The target is a bacterial YdhG-like domain-containing protein.

Target sequence: MKELDHPLKKEVEVVRRLILGVDPEIREGIKWNAPSFRTTEHFATFNLRAKDRIRLILHFGAKVKATAKEGIEVADPSGLLEWLARDRCLVSFSDKNDVEAKRGALEAVIREWMRWV

Starting antibody Fv, numbered sequentially along each chain: VH: DVQLQESGPSLVKPSQTLSLTCSVTGDSVADNFWSWIRKFPGNRLEYMGYVFDEDFILYNPSLKSRISITRDTSKNQYYLDLNSVTTEDTATYYCANQGLQYWGQGTLVTVSA VL: DIVLTQSPATLSVTPGNSVSLSCRASQSVVFLLHWYQQKSHESPRLLIKYASELESGIPSRFRGRGRGTRFRLSINSVETEDFGMYFCQQGYSSLRTFGGGTKLEIK

A model of the two together, with the target as the first chain:
């Protein structure tokens, strides 16, 4: 974790702290060779392959609630989420100003997503 | 539990710089969000800004270039500097953690000739 | 900035009765709306986080609800220790903002 080699390492660290601050039950780990966050299951994982932005994948673990399989609803008034599938979303951040501007929206979507986990 | 304590002068003259210190125990100032808030006479609360680190800071636009929030991780402290104060800056100043869950006791700063 | 408007400005109540305080946001804050109590000579105390989640150690007579732009704080059977100022605060936008407050006073 602390040895992350990425041009936007500082922004990753900020986003990590924002996610962990949403709920005291959130734990950090590794999934898909990247920093990941879980309660009972992993639900958010970084994708750091791009060098000019950071991406956070919102997803579910091996077991998915029946209601989530039919599609989930998450309030997203700022248009933060890019839907990849019915049960999988992408959030992107380009720089520190982008992280700051999206701070509240990220917190809201993380809490909404956790309801479905 | 996190504890925060404000310190600094209680009286500042107009045009001078208001400087306050927040001492933090029970958590690290490093790699966390730390805020300053003030409460004016008449019970209006104003969020002044936060510091995460030297490269990640937010200031209330109403304070423009007058405000500086800095930190010293070796002392586990963070600071408020407010330049060119007027009597309108008379307020009780609070430091607070991420989420504004834990607040200091507050310190009244009066700006008066 | 997201402006939070609290009403009423002052609310007089006899202990044992119930009250409801209003907070309206100028634009949606989803559910990132928090409630604070502040008594004389004390720091603000977090009561309700995320519109409806009771903070640890807060009596269950406090209840929050709302989403989007309209929020309420209810106090069922007001006790004498409940008198003081109540503020709403939003954490959705980059700049956090507070409502103007409601003073809860006896009678």
């Amino acid at each position: 974790m602390k040895e992350l080699d990425h041009p936007l390492k500082k922004e990753v660290e900020v986003v990590r702290r924002l996610i962990l601050g949403v709920d005291p039950e959130i734990r950090e780990g590794i999934k898909w060779n990247a920093p990941s966050f879980r309660t009972t299951e992993h639900f958010a994982t970084f994708n750091l392959r791009a060098k000019d932005r950071i991406r956070l994948i919102l997803h579910f673990g091996a077991k998915v609630k029946a209601t989530a399989k039919e599609g989930i609803e998450v309030a997203d008034p700022s248009g933060l989420l890019e839907w990849l599938a019915r049960d999988r979303c992408l959030v992107s951040f380009s720089d520190k100003n982008d992280v700051e501007a999206k701070r509240g929206a990220l917190e809201a979507v993380i809490r909404e997503w956790m309801r479905w986990v | 539990d996190v504890q925060l304590q404000e310190s600094g002068p209680s009286l500042v003259k107009p045009s001078q710089t208001l400087s306050l210190t927040c001492s933090v125990t029970g958590d690290s100032v490093a790699d966390n969000f730390w805020s300053w808030i003030r409460k004016f006479p008449g019970n209006r609360l104003e969020y002044m800004g936060y510091v995460f680190d030297e490269d990640f800071i937010l200031y209330n636009p109403s304070l423009k270039s007058r405000i500086s929030i800095t930190r010293d991780t070796s002392k586990n402290q963070y600071y408020l500097d407010l330049n060119s104060v007027t009597t309108e800056d008379t307020a009780t100043y609070y430091c607070a953690n991420q989420g504004l869950q834990y607040w200091g006791q507050g310190t009244l700063v009066t700006v008066s000739a | 900035d997201i402006v939070l408007t609290q009403s009423p400005a002052t609310l007089s109540v006899t202990p044992g009765n119930s009250v409801s305080l209003s907070c309206r946001a100028s634009q949606s804050v989803v559910f990132l709306l928090h409630w604070y109590q502040q008594k004389s000579h004390e720091s603000p105390r977090l009561l309700i986080k995320y519109a409806s989640e009771l903070e640890s150690g807060i009596p269950s007579r406090f209840r929050g609800r709302g989403r989007g732009t309209r929020f309420r704080l209810s106090i069922n059977s007001v006790e004498t220790e409940d008198f003081g100022m109540y503020f709403c605060q939003q954490g959705y936008s980059s700049l956090r903002t507070f409502g103007g407050g409601t003073k809860l006073e006896i009678k």

All structures and binding effects here are computed estimates, and only experiments could confirm them.

The first candidate is light L32R+G91S. Light L32 rests against target G104, E107 and A108, while light G91 only grazes G104 and E107. The model predicts severely impaired binding, and it cannot place the variant with confidence. Both changes add bulk near the same stretch of helix, so crowding is plausible, but either could be responsible.

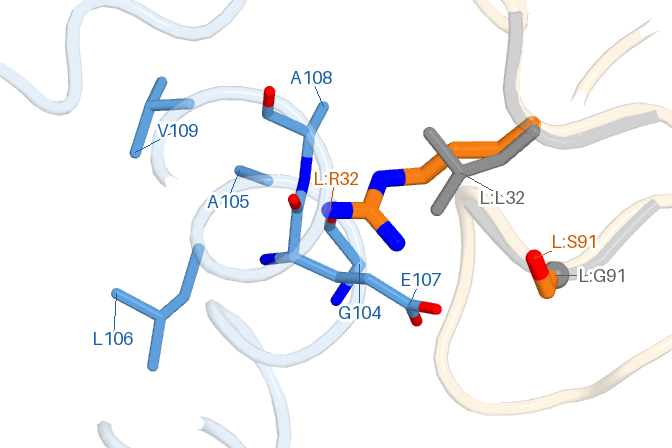
Light L32R+G91S laid onto the earlier design's pose beside target G104 through V109, with old side chains gray, new ones orange and target residues blue. Throughout, dashed lines are the polar contacts of just the one model drawn; the text follows the consensus of the predictions, so the two can differ.

Next is light S94D, in CDR-L3. The serine touches target E100 and hydrogen bonds to its backbone. The predicted verdict is a much weaker binder. No reliable pose emerges, but aspartate would put a negative charge right beside that glutamate, making repulsion a likely cause.

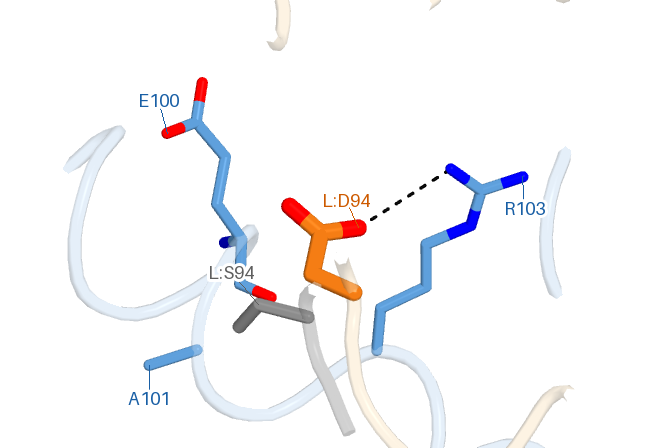
Light S94D with target E100, A101 and R103.

Heavy D55E+light Y50W changes both chains. Heavy D55 has a salt bridge to target K10 and a backbone hydrogen bond with K96. Light Y50 hydrogen bonds to target E107 and lies against E107 and R111. The variant shows essentially unchanged predicted binding. Heavy E55 keeps the K96 bond without the salt bridge, and light W50 holds only R111. Preserving an acid and an aromatic ring may be enough here, and the starting design stays.

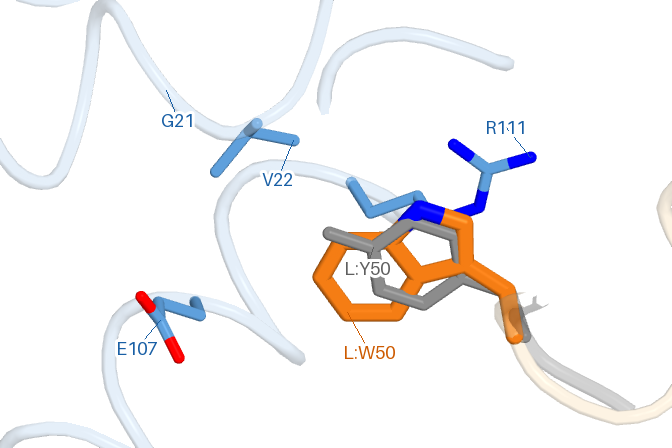
Light Y50W with target G21, V22, E107 and R111.

In heavy F33V+light V30E, the heavy phenylalanine starts out nestled among target V14, R17, L18 and R103, and the light valine touches target P77. In terms of predicted binding, this is a long step backward from the running best. The model finds no convincing arrangement. Lost ring surface or a new charge against proline could each hurt, and this pair cannot separate them.

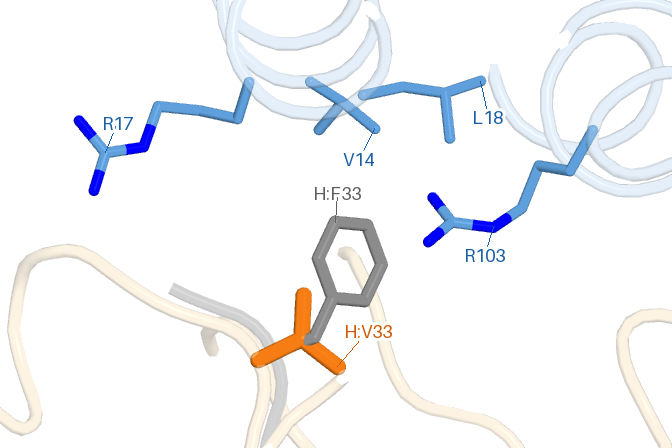
Heavy F33V with target V14, R17, L18 and R103.

Heavy F33D changes that same ring on its own. The short version: likely much worse binding. There is no trustworthy pose to inspect. Although target R17 and R103 might look like invitations for an acid, the site probably needs nonpolar surface against V14, L18 and the arginines' hydrocarbon stems.

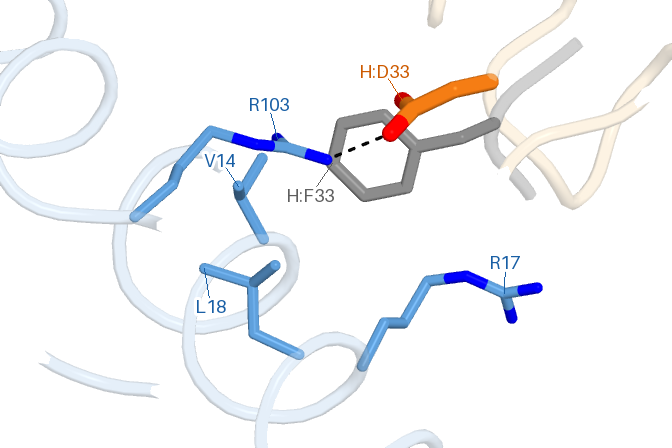
Heavy F33D with target V14, R17, L18 and R103.

Light Y50L replaces the tyrosine that bonds to target E107 and leans on R111. Predicted affinity stands far below that of the running best, and the binding geometry becomes uncertain. Tryptophan was tolerated without the E107 hydrogen bond, so the missing flat ring seems a better explanation than the missing hydroxyl.

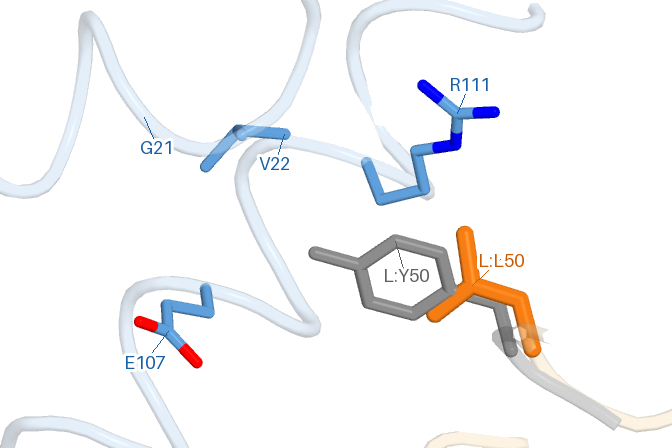
Light Y50L with target G21, V22, E107 and R111.

Heavy G99N adds a side chain in CDR-H3, where the glycine has no consistent target contact. The model predicts improved binding. The asparagine hydrogen bonds to the backbone of target G21, heavy Q98 settles against target R17, and light Y92 gains a backbone-to-backbone bond with target G104. Heavy Y50, heavy L58 and light V30 lose contact with target R103, E100 and P77, respectively. A short amide that reaches exposed backbone plausibly outweighs those losses, and heavy G99N is carried forward.

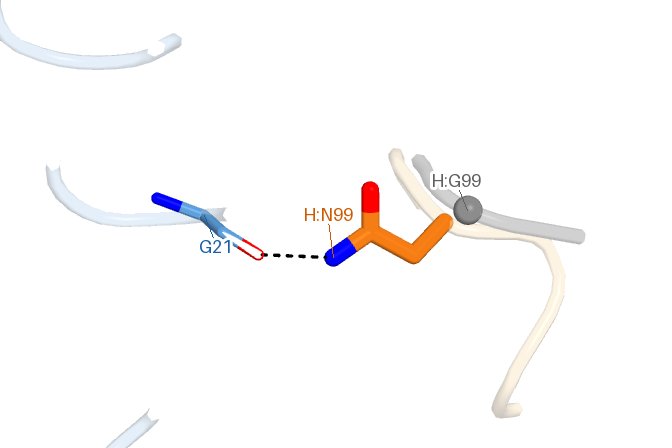
Heavy G99N with target G21.

Light F31W enlarges a CDR-L1 ring that lies across target A108, R111 and E112. The computed verdict is a far poorer binder. The model cannot settle on a complex, perhaps because the larger indole has no room against this helix.

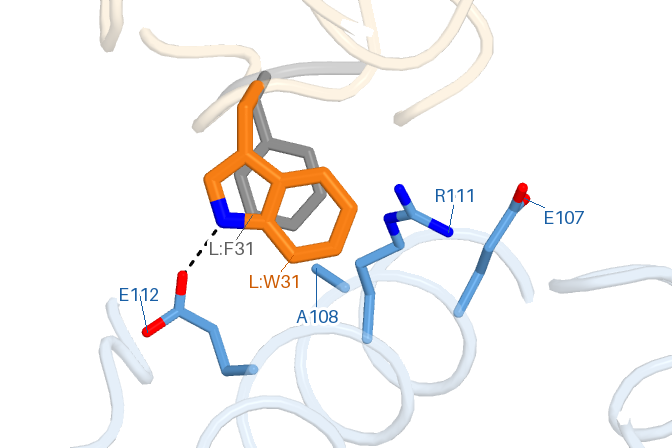
Light F31W with target E107, A108, R111 and E112.

Light F31T puts a small polar residue in place of the same phenylalanine. This variant shows improved predicted binding. The threonine makes no lasting contact itself, but light S28 now reaches target P77, and light V30 meets A75 and P77, while the light Y92 bond to target G104 disappears. Less bulk may let CDR-L1 sit closer to the target loop, which would also fit the tryptophan result. Light F31T joins heavy G99N in the running best.

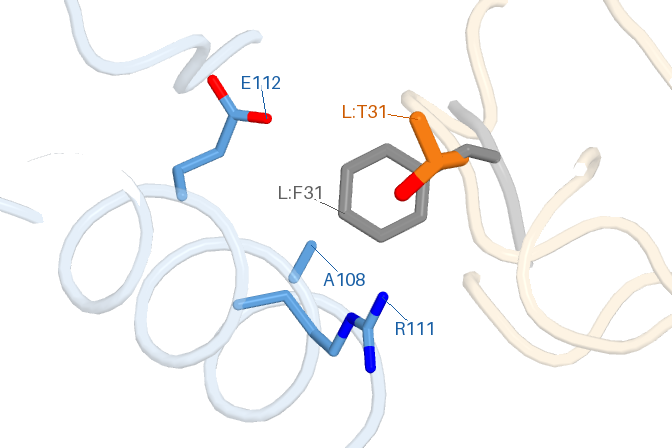
Light F31T with target A108, R111 and E112.

Light R96K alters an arginine that sits near the like charge of target R103. For predicted binding, it is neither a gain nor a loss relative to the running best. Lysine leaves a positive charge in the same neighborhood, so any repulsion presumably remains. The arginine stays.

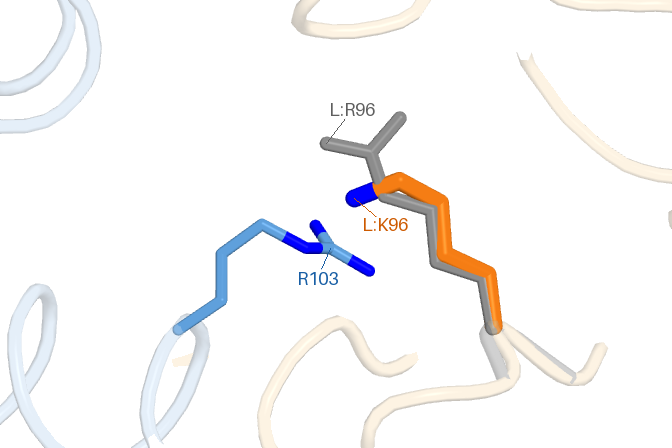
Light R96K with target R103.

Heavy D55E now comes alone, lengthening the acid that pairs with target K10 and makes a backbone bond with K96. The short version: likely no change. Again the K96 bond survives and the salt bridge goes, suggesting that this particular bridge contributes little. The change is not kept.

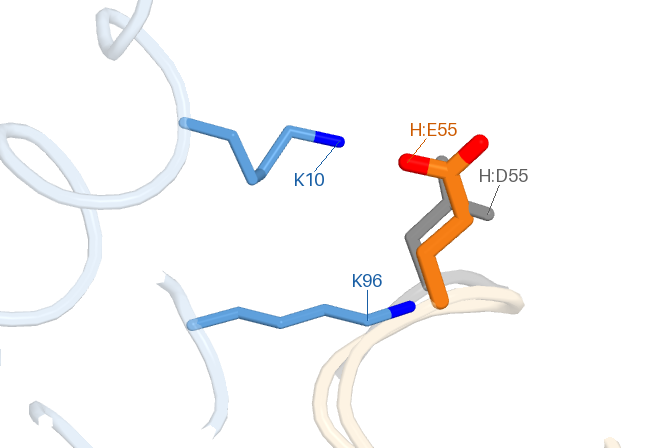
Heavy D55E with target K10 and K96.

The next candidate is heavy L58Y+light Y50W. Heavy L58 by now only brushes target E100 and R103, while light Y50 still bonds to target E107 and contacts R111. Predicted affinity stands far above that of the running best. Heavy Y58 lies against target E100. Light W50 spreads over target V22, E107, A108 and R111 and hydrogen bonds to the V22 backbone. Light S93 gains a backbone bond with target R103, though light L32 lets go of E107 and A108.

Broader aromatic coverage is a plausible reason, but neither change can take sole credit. Light Y50W was part of a neutral pair on the starting design, so its surroundings may matter. Both changes are carried forward.

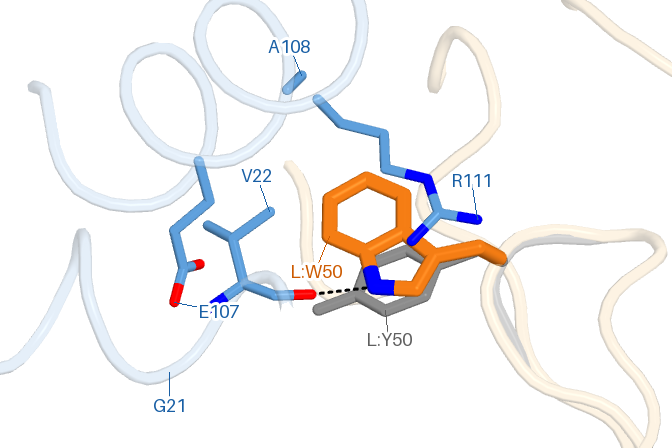
Light Y50W with target G21, V22, E107, A108 and R111.

Heavy F33Y adds a hydroxyl to the ring that contacts target V14, R17 and L18. The model predicts badly impaired binding. The antibody adopts a different pose, with the tyrosine touching target L20, G21, D23 and P24 and bonding to the backbones of L20, G21 and D23. The original nonpolar site probably accommodates a hydroxyl poorly, and the new bonds apparently do not compensate.

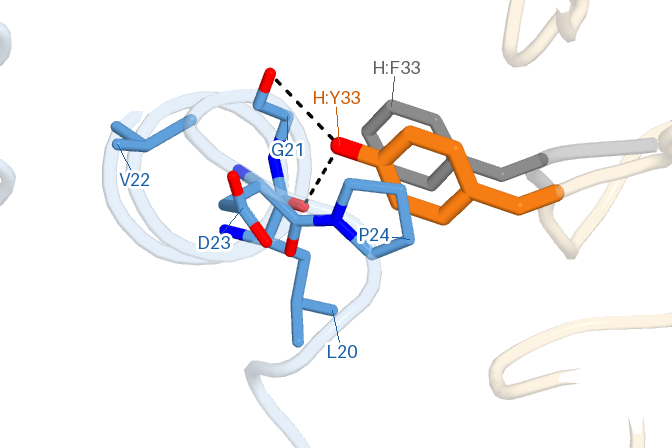
Heavy F33Y, with the old binder laid onto the new pose, beside target L20 through P24.

Light W50E puts an acid where the indole covers target V22, E107, A108 and R111. The predicted verdict is a much weaker binder. The glutamate forms a salt bridge with target R111, light L32 regains target E107 and A108, and heavy N32 bonds to target R17. However, the ring's coverage and its V22 backbone bond are gone. As with leucine, losing the aromatic surface looks costly, and nearby target E107 may also repel the acid.

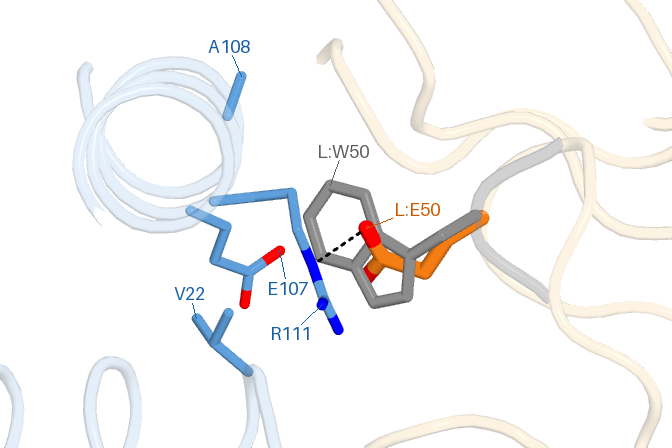
Light W50E with target V22, E107, A108 and R111.

Heavy Y50K concerns the other chain's position 50, a tyrosine hydrogen bonded to target E100. The variant shows sharply reduced predicted binding. Lysine makes a salt bridge with E100 but also sits close to positive target R103. Heavy D55 and F56 pick up target K10, while heavy F33 loses target R17 and L18. Repulsion and a loosened hydrophobic contact probably outweigh the new charge pair.

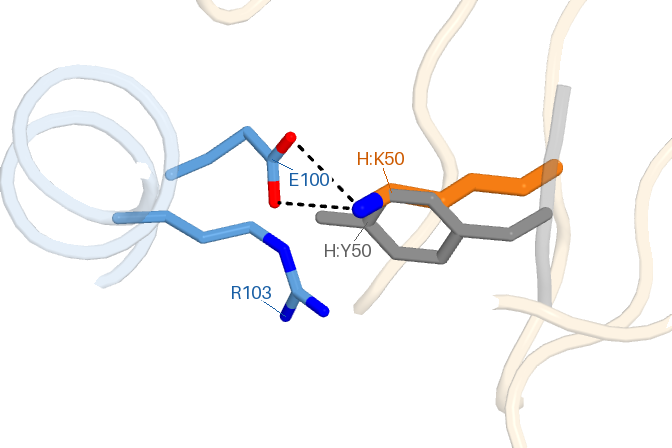
Heavy Y50K with target E100 and R103.

Light G91K replaces a glycine that now has a backbone hydrogen bond with target R103. In terms of predicted binding, it is a step backward from the running best. Lysine reaches target E107 for a salt bridge, and heavy F33 and Y50 gain contact with target R103. But light W50 loses target E107 and A108, and heavy F33 loses target V14. A side chain here may displace useful neighbors, consistent with the earlier pair containing light G91S.

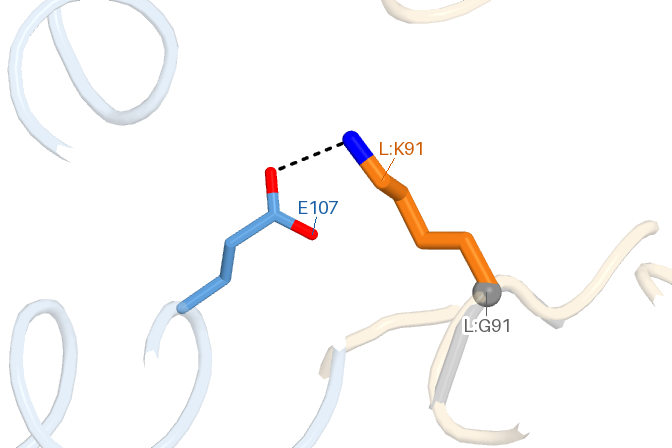
Light G91K with target E107.

Heavy F33G removes the side chain resting on target V14, R17 and L18. The short version: likely far worse binding. Glycine keeps no regular contact, and heavy D53 and F56 lose their packing against target K10 and E100, respectively. Heavy Y50 draws closer to target E100 and R103, but that evidently cannot make up for the missing ring.

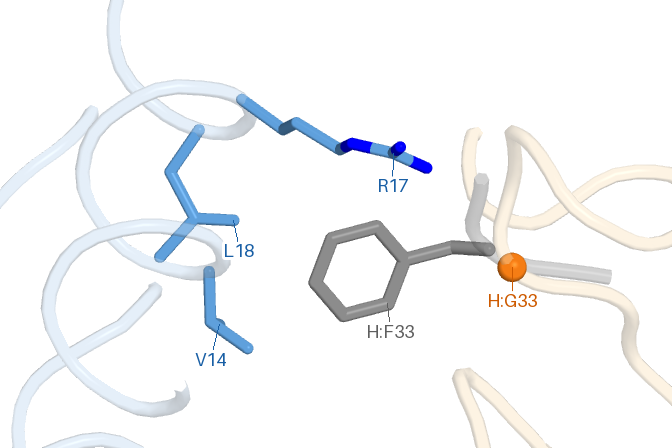
Heavy F33G with target V14, R17 and L18.

In light T31L+S93D, the threonine starts out just skimming target R111, and the serine has a backbone bond with target R103. Predicted affinity stands far below that of the running best. Leucine only grazes target R111 and E112, and aspartate keeps the backbone bond. Light W50 loses target A108, while light L32 regains E107 and A108. These modest shifts do not explain so large a drop, and neither change can be singled out.

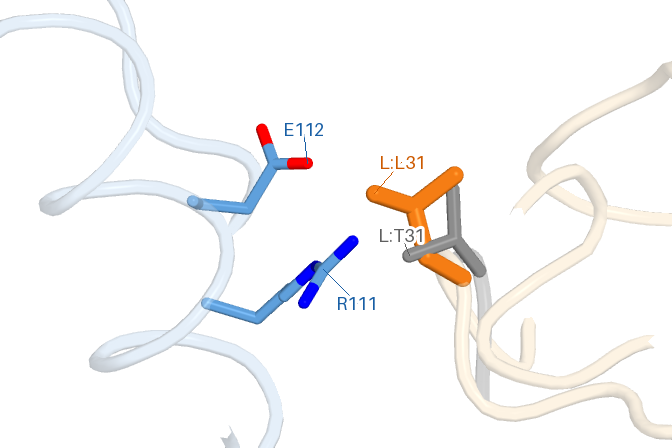
Light T31L with target R111 and E112.

The best design overall carries heavy L58Y+G99N and light F31T+Y50W. It is predicted to bind far better than the start, with a confidently modelled interface.

Final sequence: VH: DVQLQESGPSLVKPSQTLSLTCSVTGDSVADNFWSWIRKFPGNRLEYMGYVFDEDFIYYNPSLKSRISITRDTSKNQYYLDLNSVTTEDTATYYCANQNLQYWGQGTLVTVSA VL: DIVLTQSPATLSVTPGNSVSLSCRASQSVVTLLHWYQQKSHESPRLLIKWASELESGIPSRFRGRGRGTRFRLSINSVETEDFGMYFCQQGYSSLRTFGGGTKLEIK

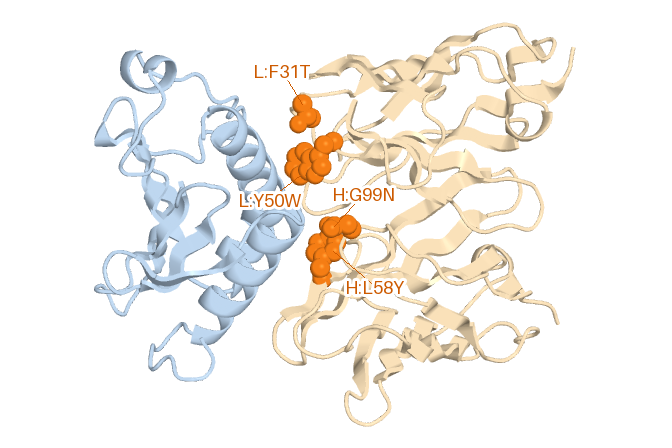
The whole final complex, with the target pale blue, the binder pale orange and side chains that differ from the start as orange spheres.

For this target, the predictions favor aromatic rings against its helices, supported by neutral hydrogen bonding groups. Keep phenylalanine at heavy 33 over target V14, R17 and L18, and a large aromatic at light 50, where tryptophan spans target V22 to R111. Around target E100, they favor tyrosine at heavy 50 and serine at light 94, with heavy Y58 supported as part of a pair. Asparagine at heavy 99 suits the backbone of target G21, while light 31 and 91 do best small, as threonine and glycine.

Heavy F52 and F56 and light Y92 also cover target surface, and salt bridges join heavy D53, light E53 and light R67 to target K10, R111 and E112, respectively, though none of these positions was varied. Heavy 55 and light 96 tolerate swaps that preserve charge. The predictions argue against a hydroxyl or lost ring at heavy 33, an acid beside target E100, and extra bulk at light 31 or 91. They also warn against trading a well-seated residue for a salt bridge: heavy Y50K, light W50E and light G91K each make one, and each lowers predicted binding.